Biochemist: The target is a PRC-barrel domain-containing protein from Alkaliphilus: MIKETDFIRLPILKEDHEPLSYEIKDIIYCFKDFRILGLYLQQINSIKYTKILPYTKIKNITEEGILIYSINDIVDVDEIAEIKDAINNKSVIGYEIYSNTGGIIGVVKDALLQIRSGKVLGFIMSEGLFDDLVNGYSFLPLVEGINFYEYKIMLNNEEQLKILPQQGGLKKMLGIDR

The starting design is a 70-residue minibinder: MMTREEAAAAFYFFVFKNGKDLTEEEEEKFEELVEKILDENSDEDGFVDFSEDSVDAIEEYILEFLESLQ

What is the site like?

Structural biologist: The target offers hydrophobic side chains on its strands (Leu121, Ile124, Phe139) and a helix (Leu170, Met173, Leu174), plus charged Arg116 and Lys171. All structures and binding effects here are computed, not measured.

Biochemist: What does Phe13Met do in the binder's first helix?

Structural biologist: Phe13 touches target Ile124, Ser138, Phe139, Leu164 and Met173. Predicted affinity is lower with methionine. It reaches target Gln166 but keeps only Phe139 and Met173 of the old partners, probably filling the space less well than a ring.

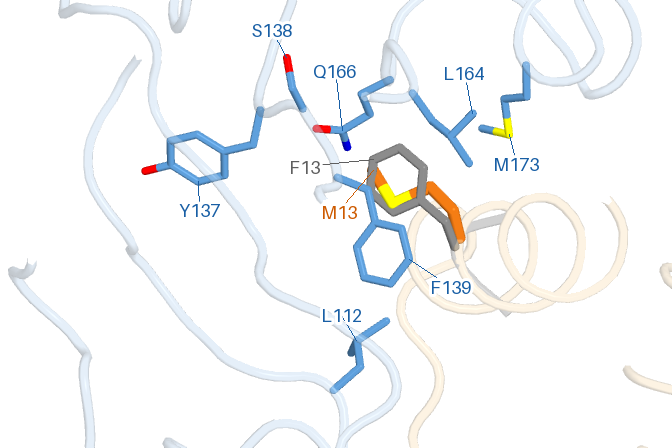
Phe13Met, old side chain gray and new orange, with target residues including Phe139 and Met173 in blue. Dashes in these pictures mark polar contacts in a single prediction; the text counts only contacts that most of the models share.

Biochemist: And Glu59Leu, in helix 3?

Structural biologist: Glu59 rests against target Leu170. The calculation disfavors the substitution. Leucine keeps that contact, but binder Ile58 loses Leu170 and Ala10 loses target Leu174, suggesting poorer packing nearby.

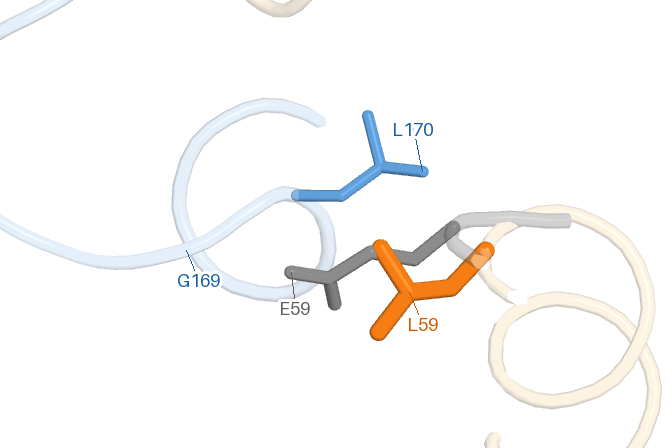
Glu59Leu beside target Gly169 and Leu170.

Biochemist: What about Phe13Lys/Leu22Met?

Structural biologist: Phe13 occupies the patch around target Phe139, while loop residue Leu22 makes a backbone hydrogen bond with target Met1. Predicted affinity is far lower. Met22 preserves that bond and Lys13 bonds to target Gln166, but binder Asp21 loses contacts near the target's N-terminus. Placing a charge among hydrophobic groups may be costly, though neither substitution is isolated.

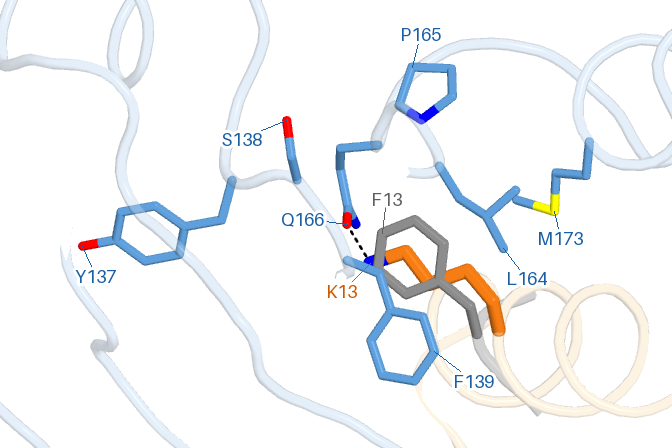
Phe13Lys near target Phe139, Gln166 and Met173.

Biochemist: How does Glu24Trp/Phe47Glu fare?

Structural biologist: Glu24, in helix 2, touches target Ile115, bonds to Ile61's backbone and forms a salt bridge with Arg116. Binder loop residue Phe47 has no lasting target contact. This variant is favored by the calculation and becomes the baseline. Trp24 spreads across target Lys59, Asn60, Ile61, Ile115 and Arg116, with a backbone hydrogen bond to Arg116. Its broad ring plausibly outweighs the lost salt bridge, although Glu47, still without a partner, could contribute.

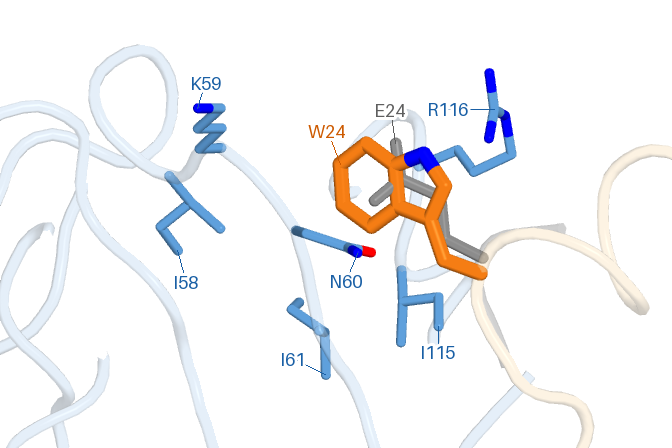
Glu24Trp with target Lys59, Ile61 and Arg116.

Biochemist: On that baseline, what about Glu5Val/Phe13Met?

Structural biologist: In helix 1, Glu5 grazes target Val143, and Phe13 fills the Phe139 patch. Predicted affinity falls. Val5 finds no stable partner and Met13 holds only target Phe139 and Met173, consistent with methionine's earlier result.

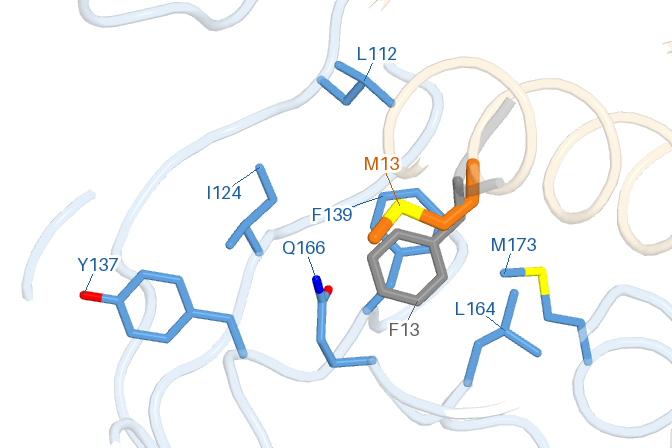
Phe13Met near target Ile124, Phe139 and Met173.

Biochemist: And Val55Leu/Ile58Val in helix 3?

Structural biologist: Both original residues touch target Leu170, and Val55 also meets target Lys171, Leu174 and Ile176. The calculation has no clear preference, so the baseline stays. The replacements keep those partners, suggesting tolerance for modest changes in aliphatic size.

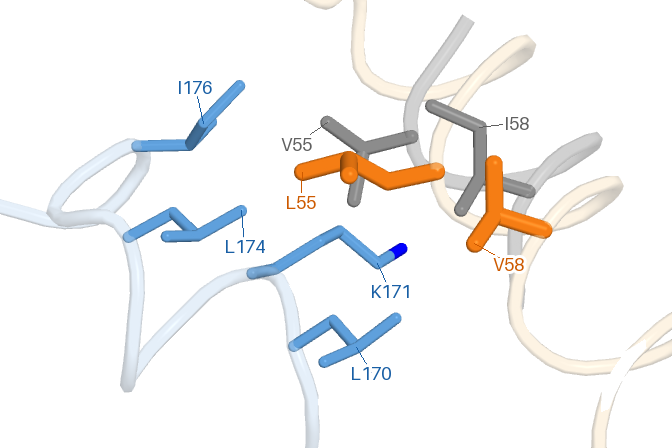
Val55Leu/Ile58Val with target Leu170, Lys171, Leu174 and Ile176.

Biochemist: What does Phe11Leu do?

Structural biologist: Phe11, in helix 1, leans on target Leu170. Predicted affinity is higher, and Leu11 joins the baseline. It retains Leu170, while binder Ala9 gains target Phe139 and Phe14 gains target Gly169, though other contacts disappear. A smaller side chain may let the helix settle differently, but the contacts alone don't explain the gain.

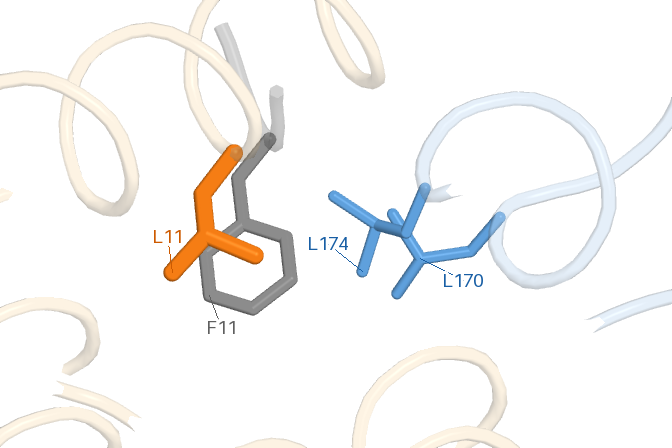
Phe11Leu beside target Leu170 and Leu174.

Biochemist: How about Phe13Tyr/Glu28Lys?

Structural biologist: Phe13 now touches target Phe139, Leu164, Gln166 and Met173. Glu28, in binder helix 2, pairs with target Arg116. Predicted affinity is about the same, and neither substitution is kept. Tyrosine preserves the ring's partners. Lys28 replaces a salt bridge with neighboring positive charges, so that bridge seems dispensable here.

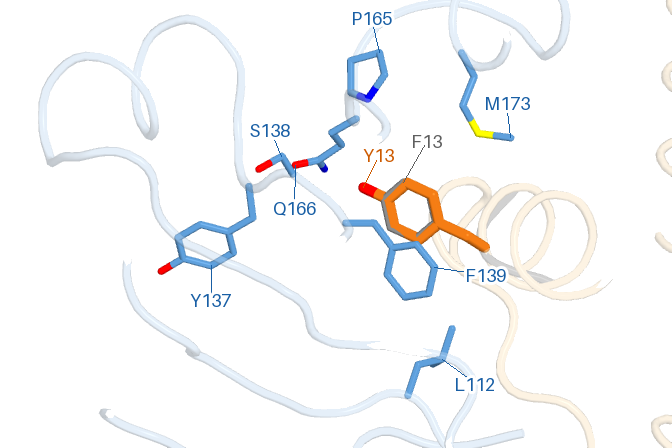
Phe13Tyr near target Phe139, Gln166 and Met173.

Biochemist: And Ala9Asn?

Structural biologist: Ala9, in helix 1, nestles against target Leu121, Phe139 and Pro141. Asparagine is disfavored by the calculation. It only skims target Phe139, Pro141 and Leu164, probably because a larger, polar group fits this close hydrophobic surface poorly.

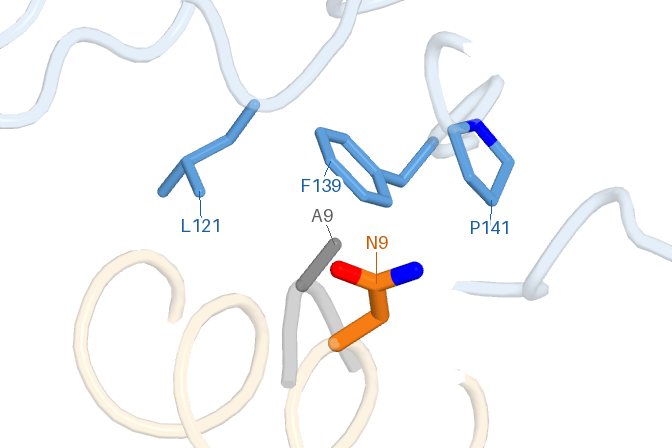
Ala9Asn with target Leu121, Phe139 and Pro141.

Biochemist: What happens with Phe13Thr/Phe50Val?

Structural biologist: Phe13 sits in the target's Phe139 patch, and loop residue Phe50 touches target Leu174. Predicted affinity drops sharply. Val50 keeps Leu174 and adds target Ile176, whereas Thr13 loses target Leu164 and Gln166. Threonine may be too short, though either substitution could carry a cost.

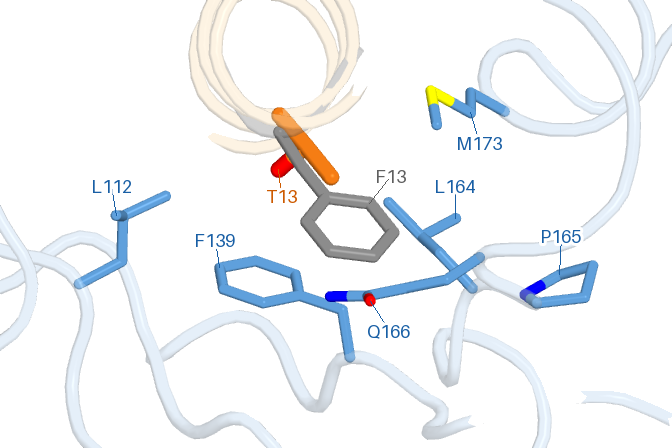
Phe13Thr near target Phe139, Leu164 and Met173.

Biochemist: And Lys17Arg, in helix 1?

Structural biologist: Lys17 hydrogen-bonds to the target backbone at Gln166 and Gly168. Predicted affinity barely moves, so lysine stays. Arginine adds a bond to target Pro165 and touches Gln167 and Met173, but either long, basic side chain appears sufficient.

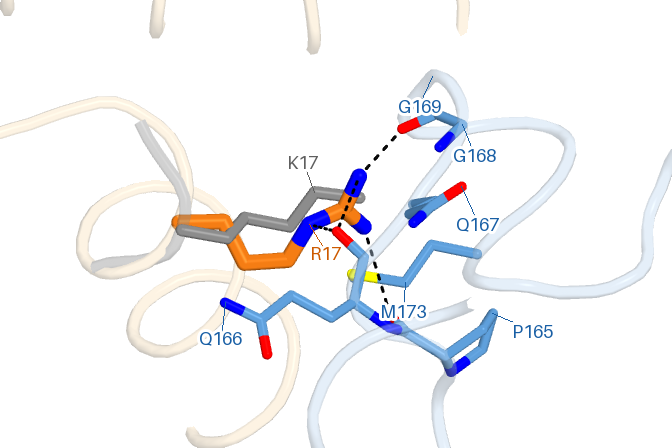
Lys17Arg beside target Pro165, Gln166 and Gly168.

Biochemist: What about Leu11Tyr/Phe13Met?

Structural biologist: Leu11 meets target Leu170, and Phe13 the Phe139 patch. The calculation strongly disfavors this variant. Tyr11 keeps Leu170, but Met13 touches only target Gly122 and Phe139. Restoring bulk at binder position 11 may compound the loss of the ring at 13.

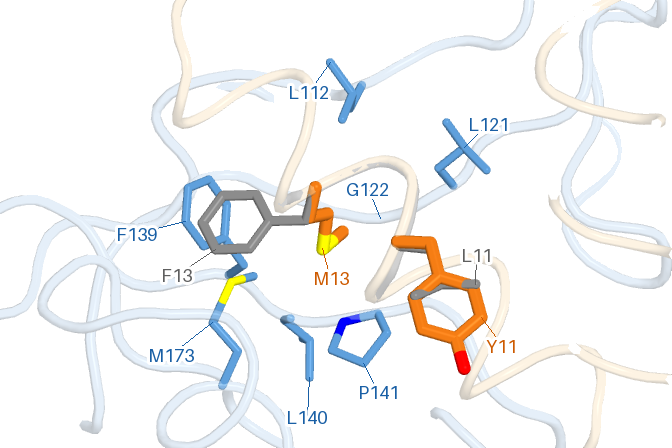
Leu11Tyr/Phe13Met with target Gly122, Phe139 and Met173.

Biochemist: How does Glu5Arg/Phe14Ile fare?

Structural biologist: Glu5 brushes target Val143, while Phe14, also in helix 1, covers target Gly169, Leu170 and Met173. Predicted affinity is essentially unchanged, and the baseline stands. Arg5 reaches target Phe34, and Ile14 retains Leu170 and Met173, so binder position 14 may not need a ring.

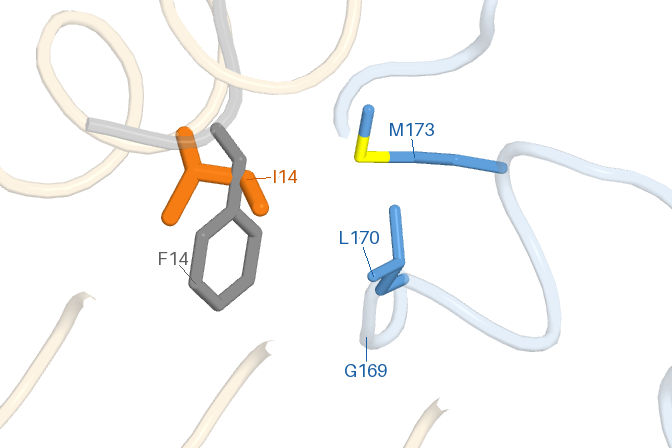
Phe14Ile beside target Gly169, Leu170 and Met173.

Biochemist: And Tyr12Phe/Phe13Tyr?

Structural biologist: Tyr12 lies against target Met1, Gln114 and Leu121, hydrogen-bonding to Gln114, while its neighbor Phe13 occupies the usual patch. The calculation is indifferent, so neither substitution carries forward. Phe12 keeps the packing without the bond, and Tyr13 retains target Phe139, Leu164 and Met173. The rings seem to matter more than the hydroxyls.

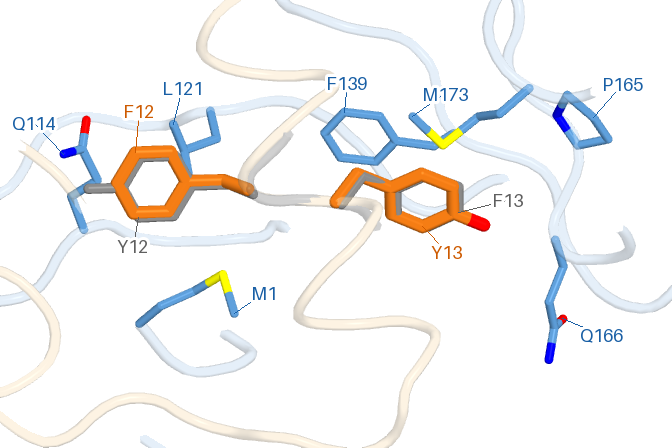
Tyr12Phe/Phe13Tyr with target Gln114, Leu121 and Phe139.

Biochemist: What does Ala10Ile do?

Structural biologist: Ala10, in helix 1, scarcely reaches target Leu164, Met173 and Leu174. Predicted affinity stays level, and alanine remains. Isoleucine packs against those residues, but losses elsewhere, including binder Ala9's contact with target Phe139, may cancel the benefit.

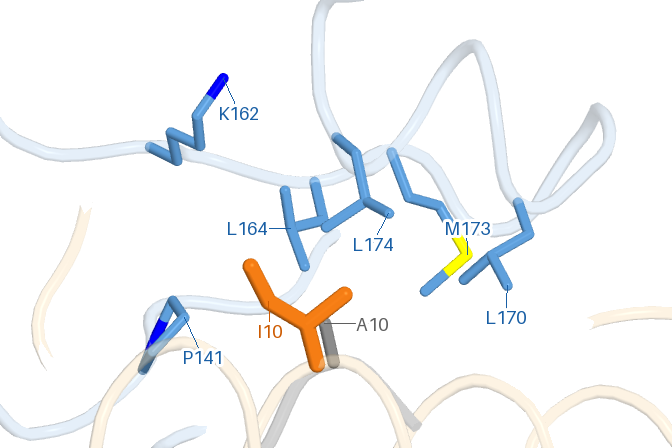
Ala10Ile near target Leu164, Met173 and Leu174.

Biochemist: Which design comes out best?

Structural biologist: Phe11Leu/Glu24Trp/Phe47Glu, with far higher predicted affinity than the start and a confidently modelled interface: MMTREEAAAALYFFVFKNGKDLTWEEEEKFEELVEKILDENSDEDGEVDFSEDSVDAIEEYILEFLESLQ

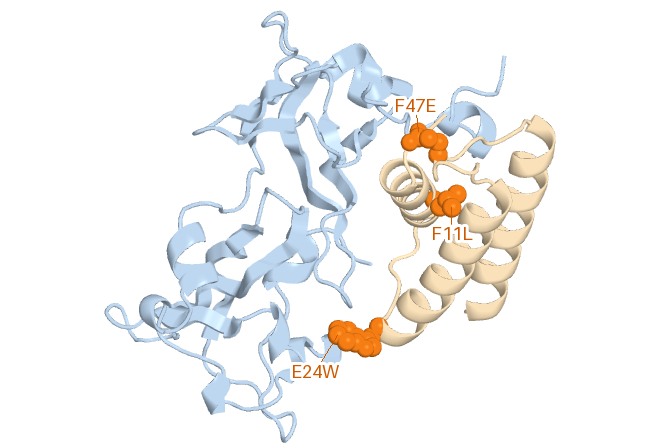
The final complex, target pale blue and binder pale orange, with substituted side chains as orange spheres.

Biochemist: So what does this target want from a binder?

Structural biologist: The predictions favor a largely hydrophobic first helix: small alanine at 9, an aromatic ring at 13 against target Phe139 and Met173, and leucine over phenylalanine at 11 against target Leu170. They also favor Trp24 across target Ile61 and Arg116, seen only together with Glu47.

They accept tyrosine or phenylalanine at binder position 12, hydrophobic side chains at 14, 55 and 58, and a basic residue at 17. They argue against asparagine at 9, leucine replacing Glu59, and removing the ring at 13, since every variant with methionine, lysine or threonine there has lower predicted affinity.